The target is a protein from Thermoprotei annotated as a TenA family transcriptional activator. Its binding site is a largely helical surface that mixes hydrophobic side chains with acidic and basic ones.

Target sequence: MNSHITDLLRSRVNDIWYRIFNHPFVIELFNGTLPLEKFRFYVIQDYNYLITLTKCQAIIASKFEDPTTMRKILELALADVSTELENYNKLLNTLNLSFDDAIRIRPSPTNIAYMNFLLTTCTLGSPYEGLVAILPCYWTYLEIARYHVEKLRSNPIKIYRDWASIYLTPEYSGIVDSLRVIIDKASDYLMRDFDKLLNIFRQASVYEYLFWDMAYRQEQWVL

The starting design is a 65-residue minibinder with three helices: GPGGFSKLYYLSGLPEEEDIRELMDILKAVMKEMEDKDASGNPMSDSEQRFYNALLKMYDDLAAQ

A model of the two together, with the target as the first chain:
């Protein structure tokens, strides 16, 4: 039986993904005890991350010669800066935050480190290294929501239930599956560089954990 | 964190009763997807079956409220 490379990558990061699932921010979000100010901190950091992710996707797409694969990745990038961005602005307003606030904030040190890791990997690496780098920010959310789904039954905080519900939808799992399929179709070729891809996948997974931790501590600049 | 803001904004505007129905519809859609995959000759693993059973119990509990 041939193992798909994304299954192999996933199997090698059980330790860090378990820590993600059990981070206090994640637990408190799903059980409804997370202070709203920490959720606001998390949401407002997302503007800069979303713009960076869009750039990464554009770079990755430019490195594929296959027009079908190129289109799939460009569609994700386009969605991020069109309807998603417009609705992000509206969502901020429901949280008593303004779009100007999101644009003007100084991203936290952890967010900058993560964004720079993604940009460097996607710019300097192969398109598959780029895809492996961006895969955890989609895939962990799916698994977080599935891991904690039963908590939503008793979660009294509407916005937290709504947030979690997104990542349970078949539409969202379809995005994760489409990214994995692109990578897995090249499994035999990519196994030659498995250690390098694993380092990238693991590092991106560590940044996902650190992003939750950043939001939970409401990380500030020292200087 | 990845996007999903259009769906989140939509749900955030719903009254509580409708919001809970949307959650129930999402659970139902996931269960239906898993059932269809199983029926097509791709049977659920033990872990997938446990997840499916958790969804079904959660759906039933919400419906009883």
């Amino acid at each position: 039986m041939n193992s798909h490379i994304t299954d192999l990558l996933r199997s090698r990061v059980n330790d860090i993904w378990y820590r993600i699932f059990n981070h206090p921010f994640v637990i408190e979000l799903f059980n409804g005890t997370l202070p709203l100010e920490k959720f606001r901190f998390y949401v407002i950091q997302d503007y800069n991350y979303l713009i960076t992710l869009t750039k990464c996707q554009a770079i990755i797409a430019s490195k594929f010669e296959d027009p079908t694969t190129m289109r799939k990745i460009l569609e994700l990038a386009l969605a991020d800066v069109s309807t998603e961005l417009e609705n992000y602005n509206k969502l901020l307003n429901t949280l008593n935050l303004s779009f100007d606030d999101a644009i003007r904030i100084r991203p936290s040190p952890t967010n900058i480190a993560y964004m720079n890791f993604l940009l460097t990997t996607c710019t300097l690496g192969s398109p598959y290294e780029g895809l492996v780098a961006i895969l955890p920010c989609y895939w962990t959310y799916l698994e977080i929501a599935r891991y904690h789904v039963e908590k939503l039954r008793s979660n009294p905080i509407k916005i937290y239930r709504d947030w979690a519900s997104i990542y349970l939808t078949p539409e969202y799992s379809g995005i994760v599956d489409s990214l994995r399929v692109i990578i897995d179709k090249a499994s035999d070729y990519l196994m030659r560089d498995f250690d390098k891809l694993l380092n990238i996948f693991r590092q991106a997974s560590v940044y996902e954990y650190l992003f939750w931790d950043m939001a939970y501590r409401q990380e500030q600049w020292v200087l | 964190g990845p996007g999903g803001f259009s769906k989140l904004y939509y749900l955030s505007g719903l009254p509580e009763e409708e919001d809970i129905r949307e959650l129930m519809d999402i659970l139902k859609a996931v269960m239906k997807e898993m059932e269809d995959k199983d029926a097509s000759g791709n049977p659920m693993s033990d872990s997938e079956q446990r997840f499916y059973n958790a969804l079904l119990k959660m759906y039933d509990d919400l419906a009883a409220q």

The structures and binding outcomes described here all come from computation, and none has been measured. Each design makes one or two substitutions in the template, meaning the best design so far.

## Design 1: positions 9 and 51

This design changes binder tyrosine 9 to threonine and phenylalanine 51 to tyrosine. Tyr9, in helix 1, rests against target Lys90 and Thr94, while Phe51, in helix 3, lies against target Arg146.

Predicted binding is about the same, and the template stays. Thr9 gives up target Thr94 but keeps Lys90 and hydrogen bonds to Asn87, and Tyr51 still meets target Arg146. The exchanges may balance, though neither substitution is tested alone.

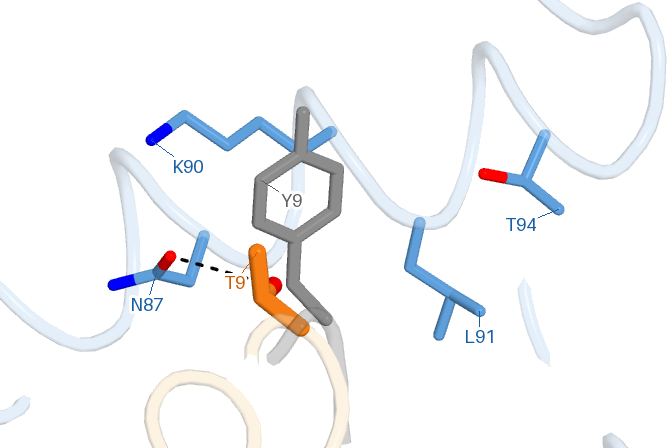
Tyrosine 9 to threonine, with the old side chain gray, the new one orange, and target Asn87, Lys90, Leu91 and Thr94 blue. Each close-up shows one of several predicted models, with close polar atoms joined by dashes; only those that persist from model to model count as bonds in the text.

## Design 2: position 30

In helix 2, binder valine 30 goes to serine. The valine sits against target Pro170.

The modelled interface improves, and this design becomes the template. Ser30 only grazes target Leu168 and Pro170, but binder Glu33 now meets target Pro170 and hydrogen bonds to Ser173, while nearing the like-charged Asp177. A smaller residue may let this stretch of helix settle more favorably.

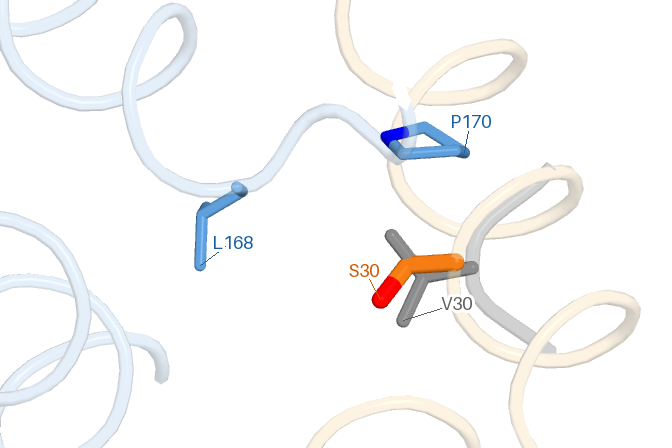
Valine 30 to serine, beside target Leu168 and Pro170.

## Design 3: position 19

The substitution is aspartate 19 to alanine, in binder helix 2. Asp19 forms salt bridges with target Lys158 and Arg161, but also lies near the target's negatively charged Asp162.

The change is predicted to be tolerated, without displacing the template. Ala19 makes only faint contact with target Lys158 and Asp162. Relief from repulsion plausibly offsets the lost salt bridges.

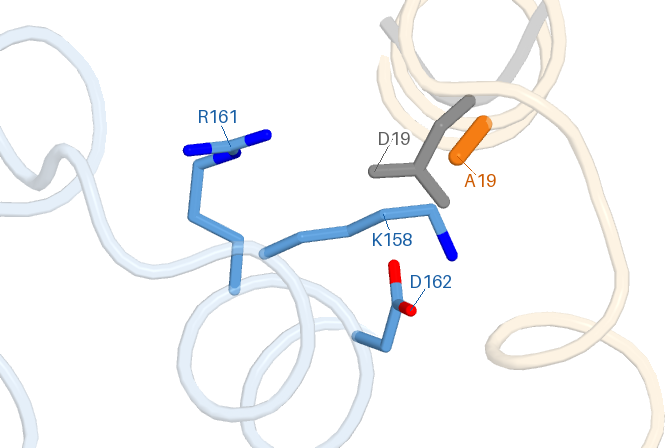
Aspartate 19 to alanine, with target Lys158, Arg161 and Asp162.

## Design 4: position 14

Binder leucine 14 changes to methionine in the loop after helix 1. Leu14 hydrogen bonds to target Lys158 through its backbone.

Predicted binding is much weaker, so leucine stays. Met14 has no consistent contact with the target, and binder Ser12 also loses its backbone bond to target Lys158. The branched leucine may hold the loop in shape: a side chain can matter even when the backbone makes the contact.

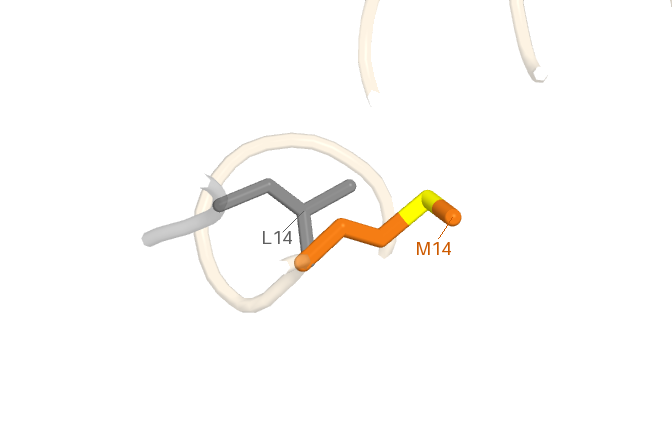
Leucine 14 to methionine, with no target residue near enough to be drawn.

## Design 5: position 16

Here binder glutamate 16 goes to threonine. Early in helix 2, Glu16 forms a salt bridge with target Arg161.

The modelled interface neither improves nor deteriorates, and the template is kept. Thr16 has no stable partner on the target, but the binder shifts, bringing its Leu14 against target Ser154 and its Pro15 against target Arg153 and Ser154. These contacts may compensate for the salt bridge and for losses at the binder's N terminus.

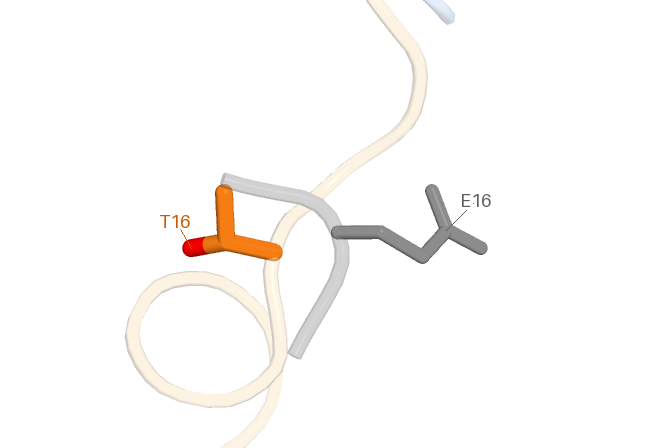
Glutamate 16 to threonine, with the old binder overlaid on the new pose and no target residue close enough to show.

## Design 6: position 30

This design takes binder serine 30 to aspartate. The serine lightly brushes target Leu168 and Pro170.

The substitution is predicted to be damaging and is dropped. Asp30 skims target Leu168, Thr169 and Pro170, while distant contacts loosen, including that of binder Pro2 with target Leu53. A carboxylate is costly to strip of water, and here it apparently finds no positive partner in return.

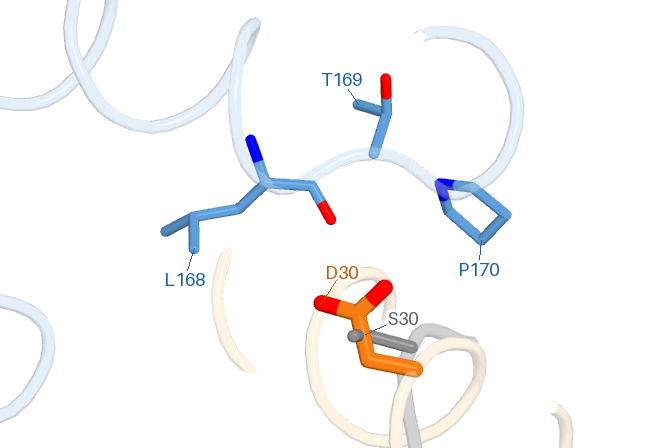
Serine 30 to aspartate, near target Leu168, Thr169 and Pro170.

## Design 7: position 19

Binder aspartate 19, the salt-bridge partner of target Lys158 and Arg161, changes to tryptophan.

The modelled interface deteriorates, and the template stands. Trp19 leans on target Arg161 and hydrogen bonds to Asp162, but binder Ser12 loses its bond to target Lys158 and binder Leu8 leaves target Ile159. The large ring probably makes room for itself at the expense of neighboring contacts.

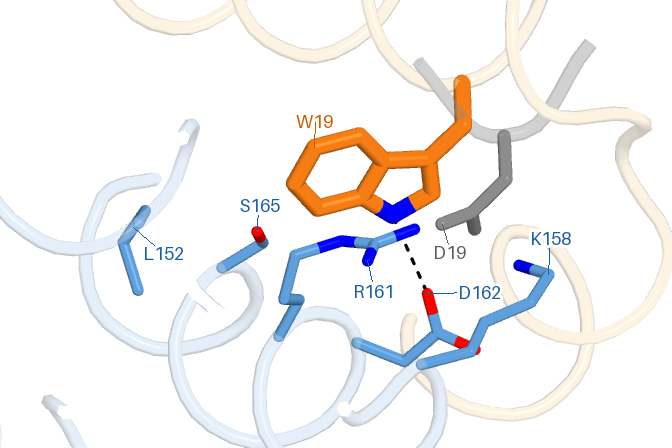
Aspartate 19 to tryptophan, among target Leu152, Lys158, Arg161, Asp162 and Ser165.

## Design 8: positions 26 and 57

Two binder substitutions come together: isoleucine 26 to valine and lysine 57 to isoleucine. Ile26, in helix 2, nestles against target Ser165, Leu168 and Thr169. Lys57, in helix 3, sits near the like-charged target Arg153.

The pair is predicted to be severely damaging, and neither is kept. Val26 no longer reaches target Ser165, Ile57 makes no lasting contact, and binder Met58 loses target Leu152. Poorer packing may outweigh any relief from repulsion, but the blame cannot be assigned to either substitution alone.

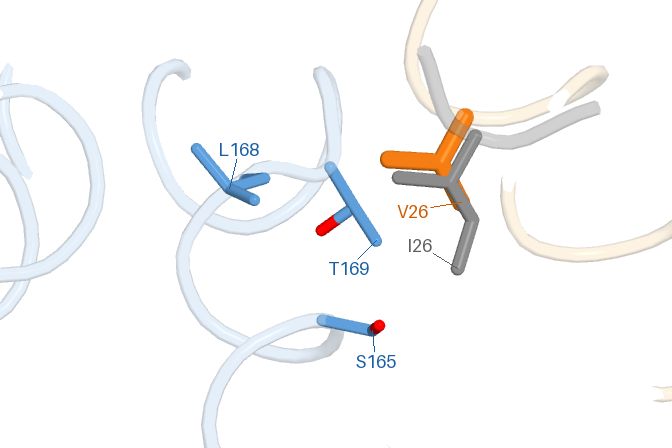
Isoleucine 26 to valine, with target Ser165, Leu168 and Thr169.

## Design 9: position 19

The substitution is binder aspartate 19 to tyrosine, again replacing the carboxylate that pairs with target Lys158 and Arg161.

Predicted binding is far weaker, leaving the template in place. Tyr19 hydrogen bonds to target Ser165, which loses its contact with binder Ile26. Binder Ser12 and Leu14 both lose their backbone bonds to target Lys158, suggesting that the ring's bulk displaces the loop.

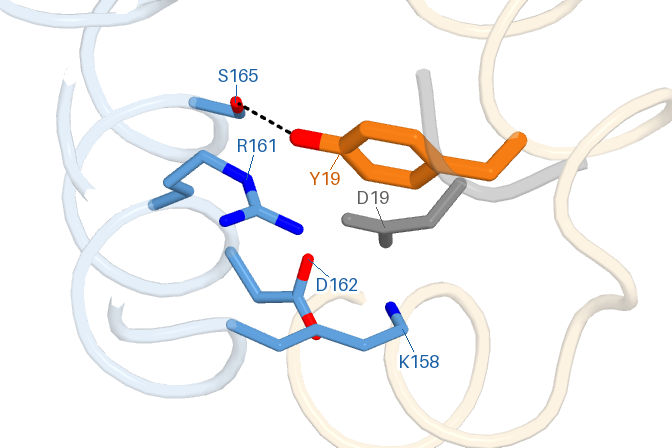
Aspartate 19 to tyrosine, with target Lys158, Arg161, Asp162 and Ser165.

## Design 10: position 23

In helix 2, binder leucine 23 goes to arginine. The leucine has only marginal contact with target Ser165.

The modelled interface deteriorates sharply, so Leu23 remains. Arg23 gains a salt bridge with target Asp162 but presses against the positive target Arg161, which loses its bridge to binder Glu16. The bonds from binder Ser12 and Leu14 to target Lys158 also disappear. Crowding and repulsion likely cost more than the new bridge supplies.

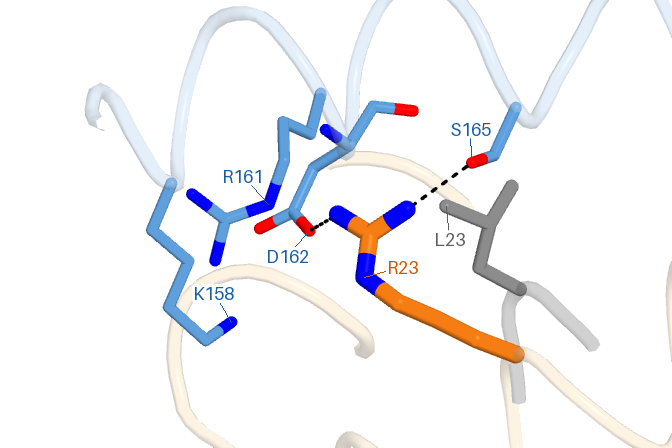
Leucine 23 to arginine, near target Lys158, Arg161, Asp162 and Ser165.

## Design 11: position 51

This design changes binder phenylalanine 51 to aspartate. In the current template, the ring contacts target Arg146, Val149 and Leu168.

Predicted binding is essentially unchanged, and the substitution is not adopted. Asp51 stays against target Arg146 and forms a salt bridge with it, which may make up for the lost hydrophobic contacts.

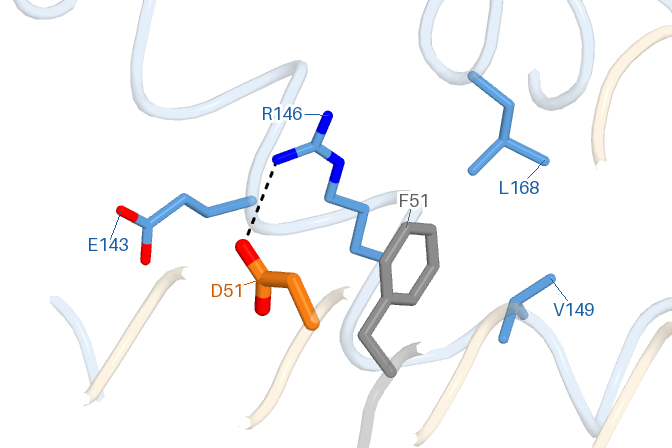
Phenylalanine 51 to aspartate, with target Glu143, Arg146, Val149 and Leu168.

## Design 12: positions 19 and 33

Binder aspartate 19 changes to serine, and glutamate 33 to serine as well. Asp19 bridges to target Lys158 and Arg161 but lies near Asp162. Glu33 touches target Pro170 and hydrogen bonds to Ser173 but lies near Asp177.

Together they are predicted to be advantageous, and both enter the template. Ser19 hydrogen bonds to target Asp162, and Ser33 keeps the contact with target Pro170. Each substitution removes a negative charge from beside a target aspartate, a plausible source of the gain, although their contributions cannot be separated.

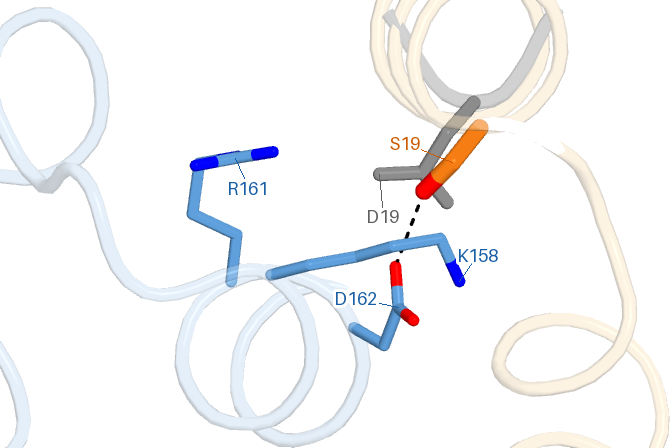
Aspartate 19 to serine, beside target Lys158, Arg161 and Asp162.

## Design 13: position 19

Binder serine 19, which hydrogen bonds to target Asp162, goes to arginine.

Predicted binding is weaker, and serine is retained. Arg19 forms a salt bridge with target Asp162 but also lies against the positive target Lys158, which loses its backbone bonds with binder Leu11 and Ser12. As with tryptophan and tyrosine, size seems to be the problem, perhaps compounded by repulsion.

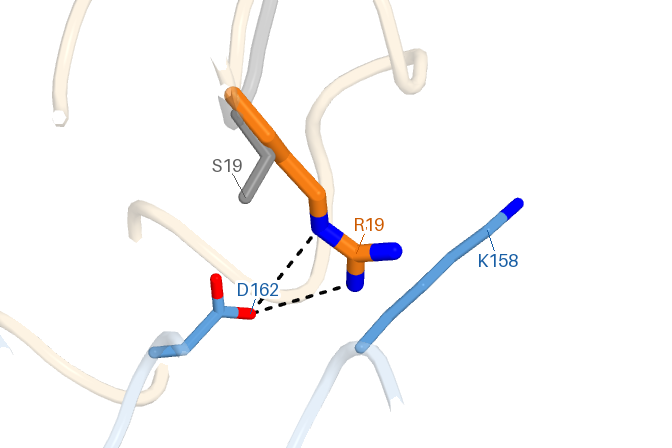
Serine 19 to arginine, with target Lys158 and Asp162.

## Design 14: position 55

The substitution is leucine 55 to alanine, in binder helix 3. In the template, Leu55 scarcely reaches target Val149.

Predicted binding is stronger, making this the new template. Ala55 has no consistent target contact, and the only addition is far away, where binder Phe5 settles against target Glu84. The contacts do not readily explain the gain.

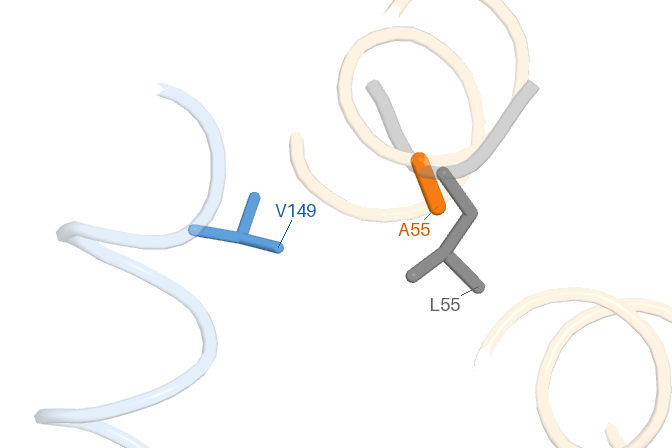
Leucine 55 to alanine, near target Val149.

## Design 15: position 20

In helix 2, binder isoleucine 20 changes to valine. Ile20 rests on target Arg161.

The modelled interface holds about level, and the template keeps isoleucine. The shorter Val20 no longer reliably reaches the target, which suggests that this contact contributes little.

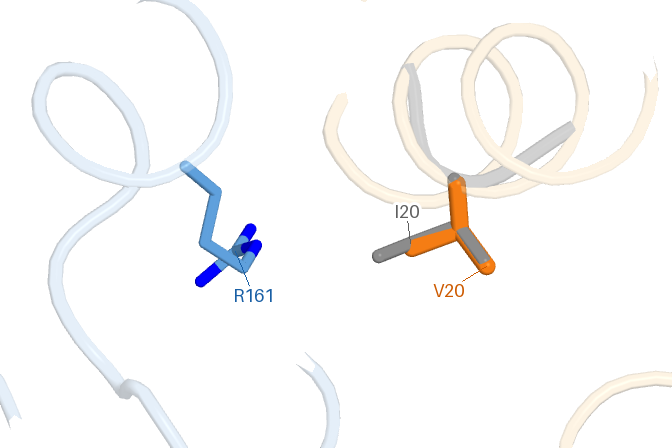
Isoleucine 20 to valine, near target Arg161.

## Design 16: position 5

Binder phenylalanine 5 goes to asparagine in helix 1. Phe5 lies among target Glu84, Asn87, Tyr88 and Leu91, with a backbone hydrogen bond to Glu84.

This substitution is predicted to be tolerated but is not carried forward. Asn5 loses target Leu91, keeps the other partners and adds a hydrogen bond to the backbone of target Glu84. That polar contact may offset the missing ring.

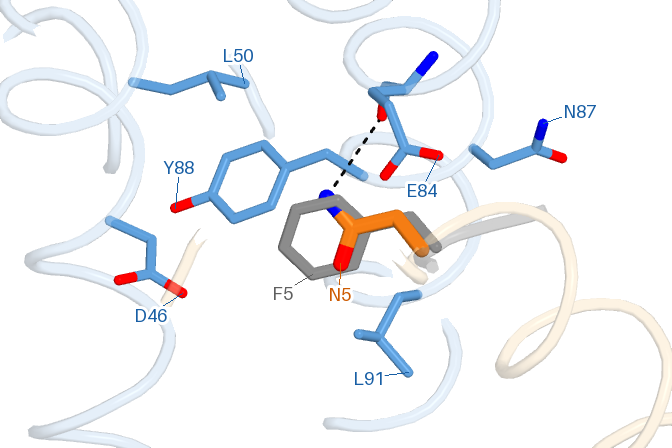
Phenylalanine 5 to asparagine, among target Asp46, Leu50, Glu84, Asn87, Tyr88 and Leu91.

## What the predictions favor

The best of the series is design 14, whose predicted binding is much stronger than that of the start and whose interface is modelled with confidence. It carries aspartate 19 to serine, valine 30 to serine, glutamate 33 to serine and leucine 55 to alanine.

Final sequence: GPGGFSKLYYLSGLPEEESIRELMDILKASMKSMEDKDASGNPMSDSEQRFYNAALKMYDDLAAQ

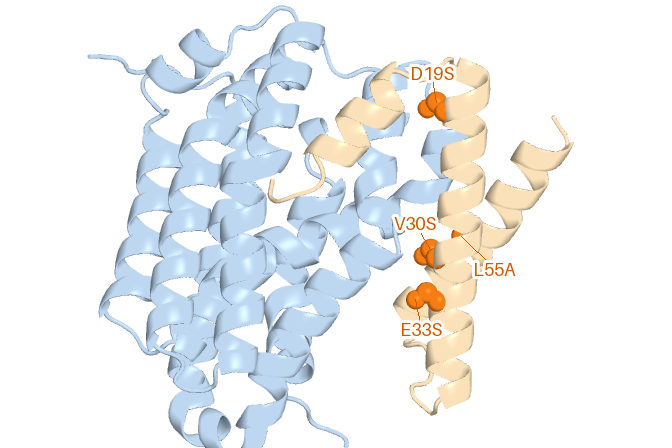
The final complex, with the target pale blue, the binder pale orange and the side chains that differ from the start as orange spheres.

The modelled interface draws on all three binder helices. Binder Pro2, Phe5 and Leu8 cover hydrophobic target residues including Tyr138, Tyr88 and Trp163, while binder Ser6 hydrogen bonds to target Glu84 and Asn87. Binder Ile26 sits against target Ser165, Leu168 and Thr169, and binder Met58 and Asp61 engage target Arg153. The backbone of binder Leu11, Ser12 and Leu14 holds target Lys158. Several damaging substitutions disturb these backbone bonds, although the one from Ser12 is also lost in a tolerated design.

On the binder, the predictions favor leucine at 14 and 23, and keeping Ile26 and Lys57, which are changed only as a pair. They prefer small, uncharged side chains along helix 2, with serine at 30 and serines at 19 and 33 together, and they prefer alanine to leucine at 55. Positions 5 and 51 accept a polar replacement that finds a partner, and positions 16 and 20 tolerate the shorter residues tried.

They disfavor bulk at binder position 19, methionine at 14, arginine at 23 and aspartate at 30. Around target Lys158, Arg161 and Asp162, where opposite charges sit side by side, the predictions favor a compact side chain that preserves its neighbors' contacts over a large one that adds a bond of its own.